User: How can a small helical protein grip a surface where greasy side chains lie among charged ones that prefer water? My target is the E2F/DP family winged-helix DNA-binding domain-containing protein from Archaea.

Target: MPNLEEITRKTIKLLKTSGEALTAEEIASKLNVKKRRVYDVLAVLSATNLIQIRKRGRKQVARWVGLEETSKGLTVEGRGVRIKAEIIGKVVTYPNEVVIFFKGEKATVSPLS

Starting minibinder: MSLTEALFDIFVKTDGNFEKAFELAREIYERNGGTKEAEELLRLFIEVEKKYKEFYEDDEEDED

Predicted complex (target, then binder):
């Protein structure tokens, strides 16, 4: 019987290598484990911001977003942020997220207060 | 040990029992004097339970 640690590692590997969003049912089927165990794992991964959850019809799907992006986050208190870079390239806006790509390797982030 | 690693370790040791994980996380951080780290870990477990309920409610509609 696979323990929760093994299920967690396999779920992470599956989501990383899949490159696409999967439902809990798809994950449970591919790993041959109970869906309830998958819910336990997905809840932890979502709470730690390692995966992104979104809706596909009535079902929720999980997609790997990566540890480095979540582990390097900044918390800024205030009404906004100022981002200063040599050249700002592509800006992509989602309902709860903005992704900004810079030309060059450095940007300064500061609160607007 | 990162906060994420601590969360997973406690979660695995309690076999997904969120109440026991919450109690264990509080006990460990109180013993180590890391009150701010303990608050962050406990908040993460609250968030974990919230996310689990969201998934569980979807599954319950389909009858597991």
């Amino acid at each position: 019987m696979p323990n929760l640690e093994e299920i967690t590692r396999k779920t992470i590997k599956l989501l990383k290598t899949s490159g696409e969003a999967l439902t809990a049912e798809e994950i449970a089927s591919k790993l041959n484990v109970k869906k309830r165990r998958v819910y336990d794992v997905l809840a932890v991964l979502s709470a730690t911001n390692l995966i992104q959850i979104r809706k596909r019809g009535r079902k929720q799907v999980a997609r790997w977003v990566g540890l480095e992006e979540t582990s390097k986050g900044l918390t800024v208190e205030g009404r906004g942020v100022r981002i200063k870079a040599e050249i700002i390239g592509k800006v992509v806006t989602y309902p709860n997220e903005v992704v900004i790509f810079f030309k060059g390797e450095k940007a300064t982030v500061s609160p607007l207060s | 040990m990162s906060l994420t690693e601590a969360l997973f370790d406690i979660f695995v040791k309690t076999d997904g029992n969120f109440e026991k994980a919450f109690e264990l996380a509080r006990e460990i951080y109180e013993r180590n004097g890391g009150t701010k780290e303990a608050e962050e870990l406990l908040r993460l477990f609250i968030e974990v339970e919230k996310k689990y309920k969201e998934f569980y409610e979807d599954d319950e509609e389909d009858e597991d």

Reply: It has to bury nonpolar surface while leaving charges solvated or paired. The structures and binding effects described here are all computed, not measured. The starting design has no reliably predicted binding position, and each variant is built on, and compared with, the best design so far.

User: What do Phe8Leu, Phe11Tyr, Phe18Pro and Phe55Tyr do to the binder?

Reply: They are predicted to be deleterious. Proline could disturb the binder's second helix, but neither design settles on the target, so contacts offer no explanation.

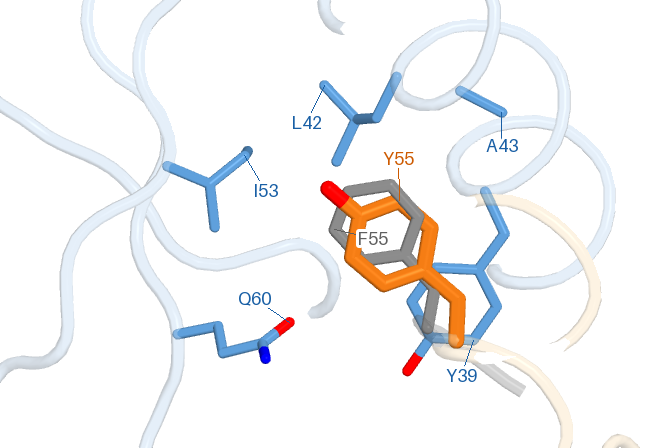
Phe55Tyr near target Tyr39, Leu42 and Ile53, with the old side chain gray, the new one orange and target residues blue. Throughout, dashed lines are the polar contacts of just the one model drawn; a bond that most other predictions lack is treated as absent in the text.

User: And Phe8Trp, Phe11Ile, Val48Leu and Asp58Val?

Reply: This variant comes out behind in the prediction. It reshapes hydrophobic side chains and removes a charge, yet its placement stays uncertain.

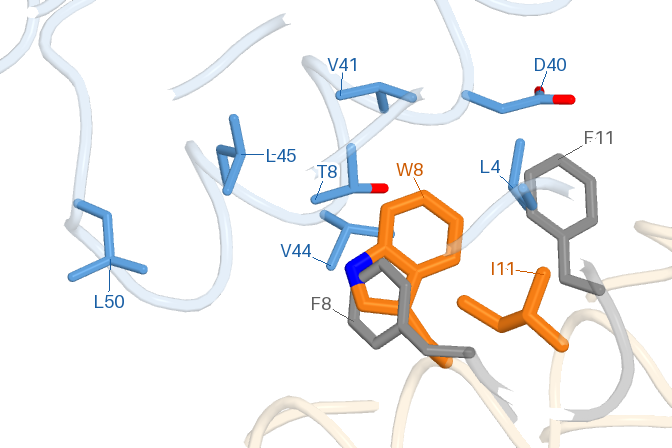
Phe8Trp and Phe11Ile with target Leu4, Val41, Val44 and Leu50.

User: What about Leu7Phe, Glu47Lys and Asp59Gly?

Reply: The predicted effect is negative. Glycine tends to loosen a helix, though there is no dependable interface to interpret.

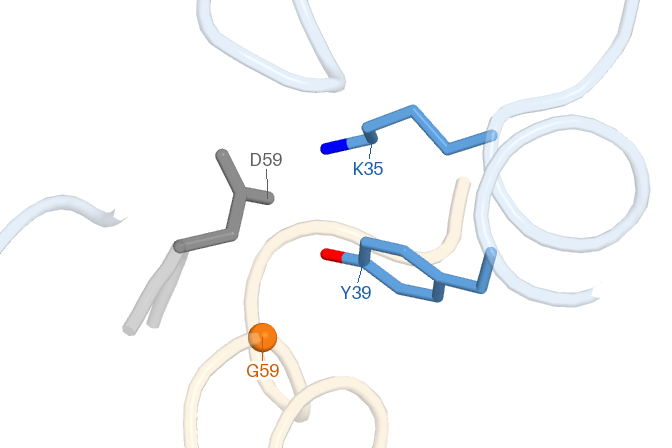
Asp59Gly beside target Lys35 and Tyr39.

User: Val48Ser with Glu63Asp?

Reply: The pair is expected to hurt. Both substitutions lie in the binder's third helix, and with docking still unresolved, the cause is unclear. The starting design stays.

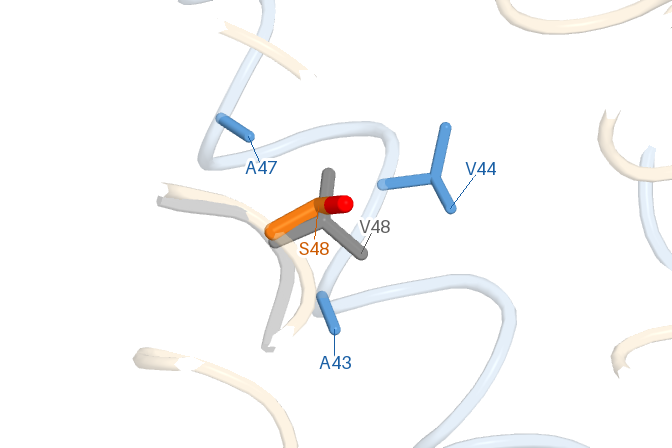
Val48Ser near target Ala43, Val44 and Ala47.

User: How about Met1Ser, Val12Ile and Val48Ser?

Reply: These are predicted to be strongly beneficial, and all are carried forward. The binder now takes a defined position, with Ile12 of its first helix against target Glu5 and Ser48 against target Val44. Binder Ser1 makes no lasting contact. Val48Ser was also in the previous variant, so the combination seems to matter.

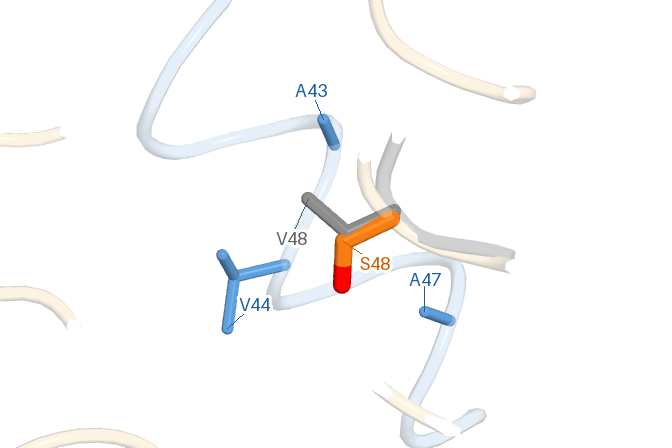
Val48Ser with target Ala43, Val44 and Ala47.

User: What happens with Thr4Lys and Phe55Leu?

Reply: The variant comes out ahead in the prediction and becomes the best design so far. Binder Thr4 only grazed target Leu50, whereas the longer, positive Lys4 lies against target Tyr94 and forms a salt bridge with Glu97. Binder Leu55 keeps the phenylalanine's contacts with target Tyr39, Leu42 and Ile53, but gives up Ala43 and Gln60. The new charge pair may explain the gain, though it is not isolated.

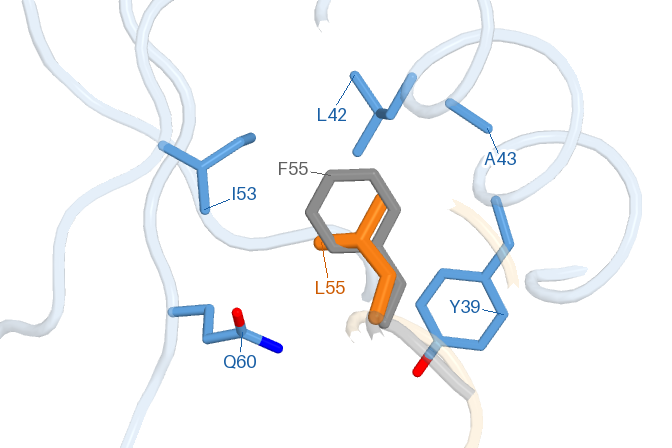
Phe55Leu among target Tyr39, Leu42, Ala43, Ile53 and Gln60.

User: Phe18Val, Leu55Pro and Asp59Ala?

Reply: The predicted effect is strongly negative, and the binder loses its defined position. Its Phe18 had covered target Ala43 and Val44, and its Asp59 had paired with target Lys35 and Lys59. Proline, which lacks a backbone amide hydrogen, may also distort the third helix where Leu55 met the target.

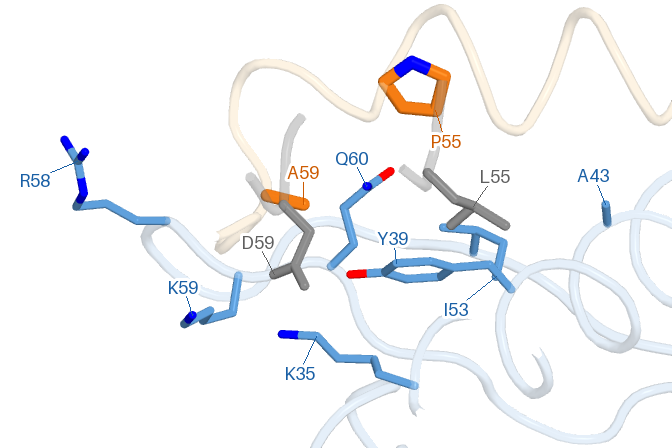
Leu55Pro and Asp59Ala, overlaid on the earlier complex, near target Lys35, Tyr39 and Ile53.

User: What of Phe8Val, Phe11His and Tyr56Val?

Reply: They are expected to hurt badly. Binder Phe8 spanned target Thr8, Val44, Leu45 and Leu50, while valine reaches only Val44. Binder His11 hydrogen-bonds to the backbone of target Asp40, but loses the phenylalanine's packing on Leu4 and Val41. Binder Val56 still meets target Tyr39, while binder Phe18 slips off Ala43 and Val44. One hydrogen bond probably cannot repay so much lost nonpolar contact.

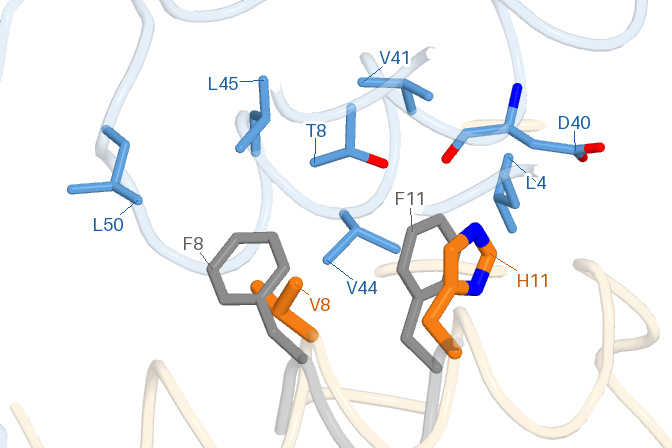
Phe8Val and Phe11His facing target Leu4, Asp40, Val44 and Leu50.

User: And Leu3Pro, Phe11Met and Tyr52Trp?

Reply: This set falls far behind in the prediction, with no credible docking. Binder Leu3 had rested on target Tyr94, and binder Tyr52 had hydrogen-bonded to target Arg36. A proline in the first helix, or flexible methionine replacing a flat ring, could be responsible.

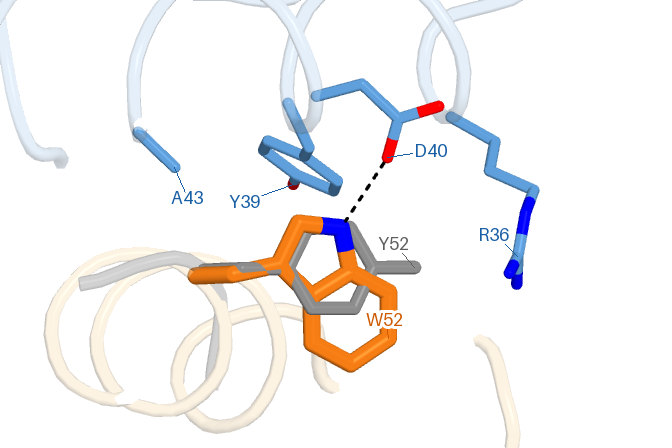
Tyr52Trp beside target Arg36, Tyr39, Asp40 and Ala43.

User: How do Phe11Gln, Glu47Phe and Tyr52Ala fare?

Reply: They are predicted to be highly deleterious, and placement again becomes uncertain. Glutamine is a polar replacement for a ring that covered target Leu4, Val41 and Val44. Alanine is probably too short to take over the binder tyrosine's packing on target Tyr39 and Asp40. Binder Glu47, which touched target Ala47, changes too, so blame cannot be assigned.

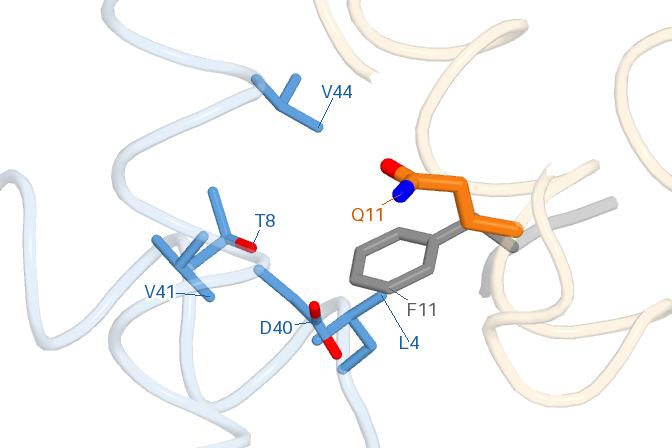
Phe11Gln with target Leu4, Asp40, Val41 and Val44.

User: Leu7Met, Asp15Glu, Glu40Asp and Asp58Ser?

Reply: The prediction puts this variant far behind. Binder Met7 packs more closely on target Val44 and Thr48, but several polar links vanish. Asp15, in a binder loop, held target Arg37 through a salt bridge and a backbone hydrogen bond; the longer glutamate only brushes it, suggesting that reach matters as well as charge. Binder Ser58 loses the aspartate's bonds to target Lys55 and Gln60, and binder Asp59 releases target Lys35. Binder residue 40 had little contact to lose.

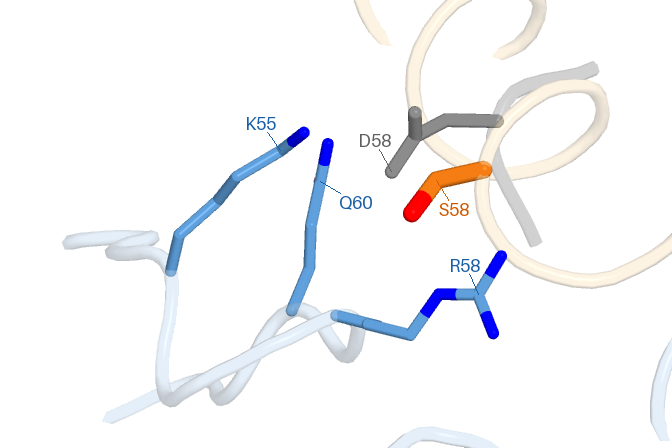
Asp58Ser near target Lys55, Arg58 and Gln60.

User: What about Lys4Arg, Glu40Thr, Leu55Thr and Asp59Phe?

Reply: A large negative effect is predicted, with no settled complex. Arginine preserves the charge at binder position 4. However, threonine offers target Leu42 and Ile53 less nonpolar surface than leucine and favors helices less, and phenylalanine cannot form the salt bridges of binder Asp59. Any of these changes might contribute.

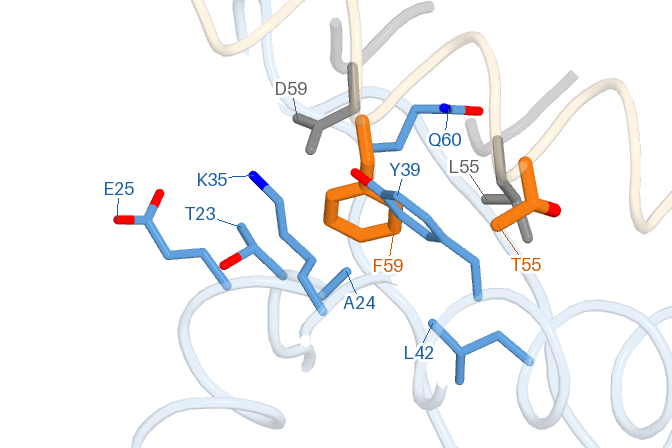
Leu55Thr and Asp59Phe, overlaid on the earlier complex, near target Lys35, Tyr39 and Leu42.

User: And Lys51Ile, Asp58Ala, Asp59Asn and Glu63Asp?

Reply: These are expected to help, and all join the best design so far. Binder Lys51 lay on target Ala43 and Ser46, close to the like charge of target Lys90. Isoleucine removes that repulsion and also reaches target Ala47, which plausibly suits this small-residue patch. The other substitutions surrender salt bridges to target Lys35, Lys55 and Lys59, so those particular pairings appear dispensable. Binder Ala58 and Asn59 still rest on target Gln60 and Tyr39, respectively. Binder Ile12 gains target Leu4, and binder Glu60 now hydrogen-bonds to Tyr39.

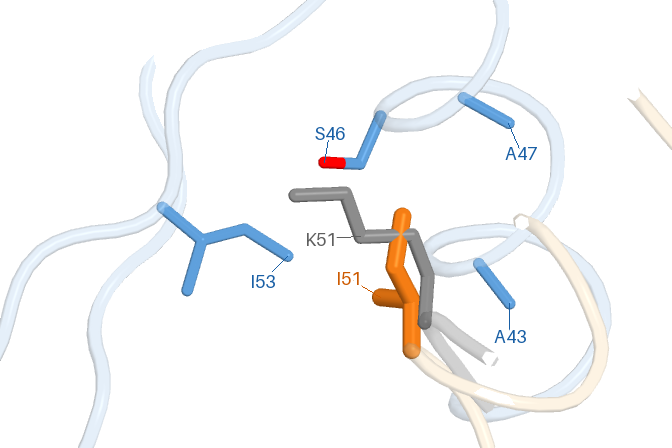
Lys51Ile with target Ala43, Ser46, Ala47 and Ile53.

User: What do Glu47Arg and Tyr52Trp do?

Reply: Together they are predicted to be neutral, and neither is kept. Binder Trp52 retains target Tyr39 and Asp40, adds packing on Arg36 and Ala43, and hydrogen-bonds to Asp40. Binder Arg47 still touches target Ala47 but brings positive charge near Lys90. The effects may cancel, or both may be small.

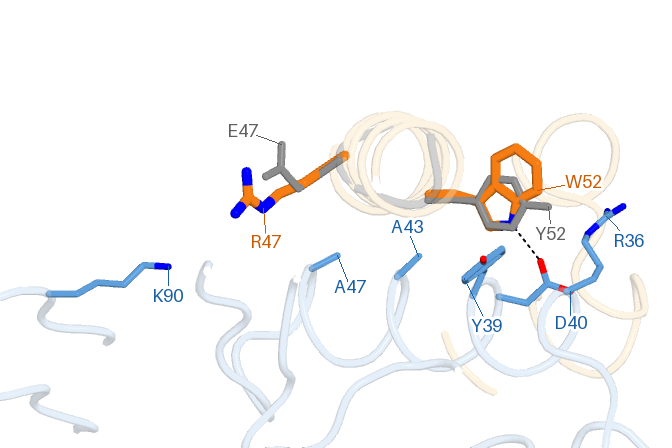
Glu47Arg and Tyr52Trp with target Tyr39, Asp40, Ala47 and Lys90.

User: Phe8Ile with Glu47Arg?

Reply: This pair is predicted to be strongly deleterious. Binder Ile8 hardly reaches target Thr8, Val44, Leu45 and Leu50, all covered by the phenylalanine, and binder Phe18 loses target Asp40 and Ala43. Arg47 keeps its contact with target Ala47 and was tolerated in the previous variant, so the missing ring is the likelier cause.

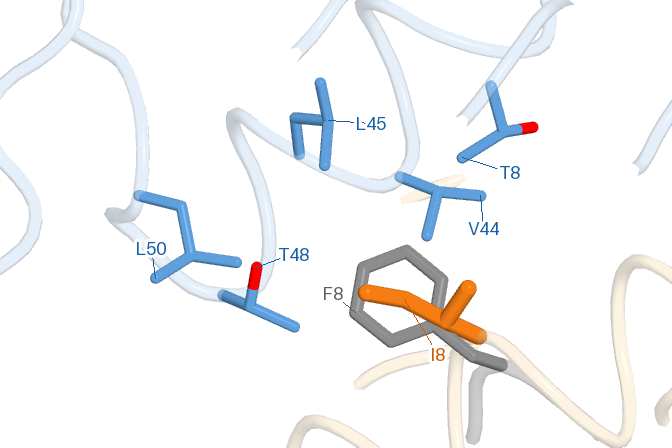
Phe8Ile facing target Thr8, Val44, Leu45 and Leu50.

User: How about Leu3Pro and Phe18Tyr?

Reply: They are expected to hurt considerably. Binder Pro3 leaves target Tyr94, while binder Tyr18 loses target Val44 and only skims Asp40 and Ala43. Binder Phe8 and Phe11 also shed contacts, with target Thr8 and Val41 respectively. The added hydroxyl may fit poorly, or proline may shift the first helix.

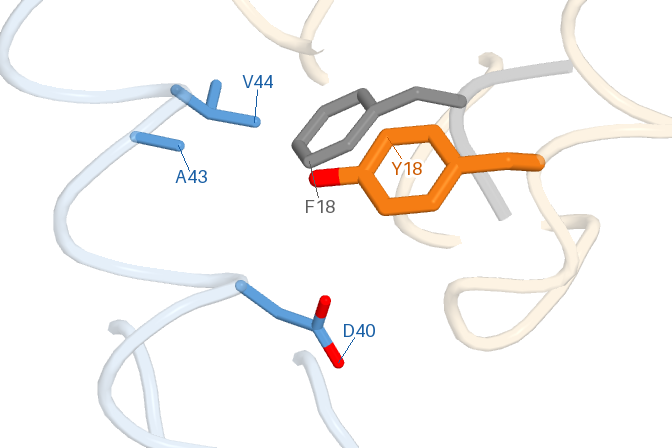
Phe18Tyr beside target Asp40, Ala43 and Val44.

User: Asp9Glu, Tyr52Trp and Glu61Asp?

Reply: The prediction is essentially unchanged, so these are left behind. Binder positions 9 and 61 have no persistent target contact before or after. Trp52 again gains target Ala43 and a hydrogen bond to Asp40, but binder Phe18 loses Asp40. Tryptophan seems acceptable here, with no clear advantage.

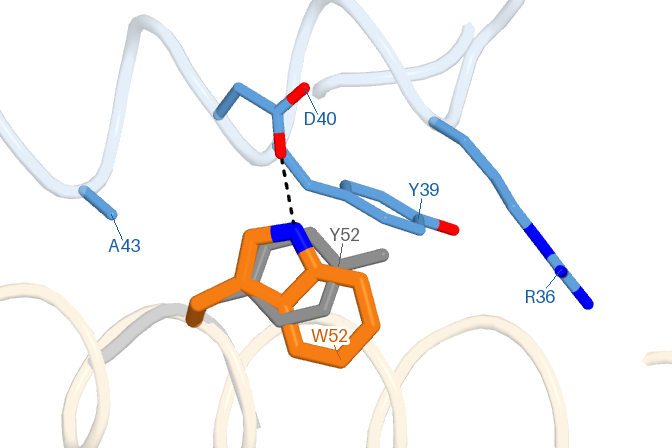
Tyr52Trp near target Arg36, Tyr39, Asp40 and Ala43.

User: What about Ser1Tyr, Phe11Val, Glu40Gln and Tyr52Lys?

Reply: The predicted effect is sharply negative, and no reliable docking remains. Binder Ser1 had hydrogen-bonded to target Glu97, and binder Glu40 had touched target Pro95. The rings at binder positions 11 and 52 both go as well, which probably strips packing from either side of target Asp40.

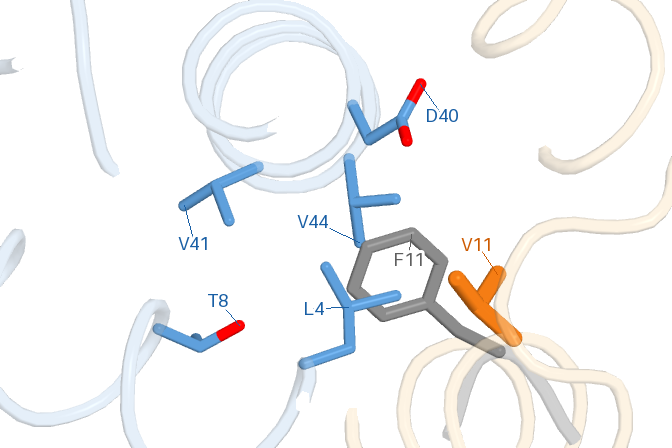
Phe11Val with target Leu4, Asp40, Val41 and Val44.

User: And Ser2Asn, Leu42Tyr and Glu57Gly?

Reply: The variant comes out behind in the prediction. None of these binder positions holds the target before or after, although binder Ile12 loses target Leu4. The contacts explain little; reduced helix stability is one possibility.

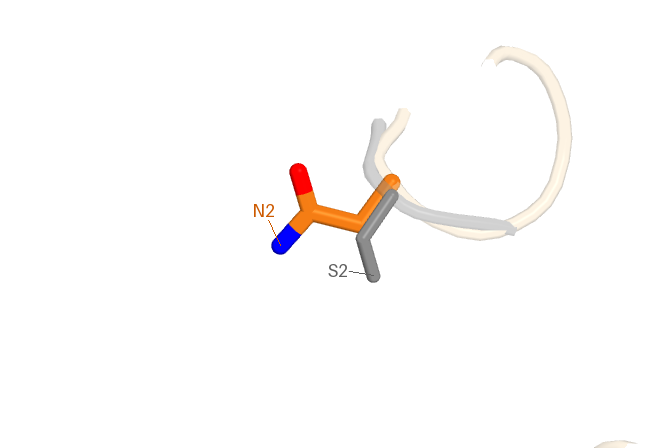
Ser2Asn, with no target residue close enough to draw.

User: Which design is best overall, and what does this target want?

Reply: The best is the variant that introduced Lys51Ile, predicted to be far ahead of the start, with a confidently modelled interface. It carries Met1Ser, Thr4Lys, Val12Ile, Val48Ser, Lys51Ile, Phe55Leu, Asp58Ala, Asp59Asn and Glu63Asp.

Its sequence: SSLKEALFDIFIKTDGNFEKAFELAREIYERNGGTKEAEELLRLFIESEKIYKELYEANEEDDD

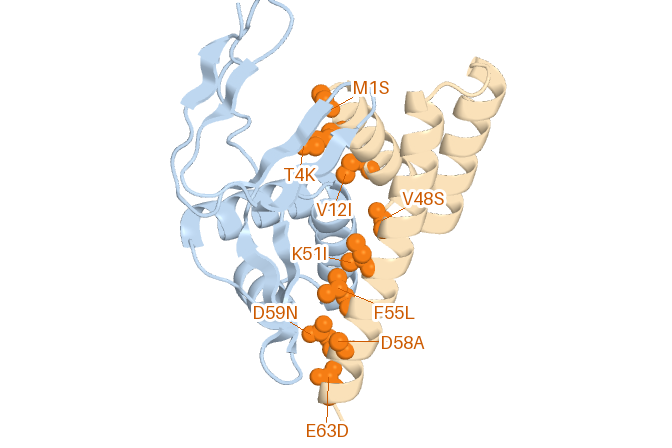
The whole final complex, with the target pale blue, the binder pale orange and side chains that differ from the start as orange spheres.

The predictions favor phenylalanines at binder positions 8, 11 and 18, covering the nonpolar patch around target Val44. Along the third helix, they favor nonpolar Ile51 over target Ala43 and Ala47, Leu55 against target Leu42 and Ile53, and tyrosine or tryptophan at position 52 against target Tyr39 and Asp40. At the edges, they favor binder Asp15 paired with target Arg37, binder Lys4 and Ser1 with target Glu97, and binder Leu3 on target Tyr94.

They argue against shrinking the phenylalanines or making them polar, placing proline or glycine in the helices, and possibly putting positive charge near target Lys90. Because substitutions always came in groups, each single-position preference remains an inference.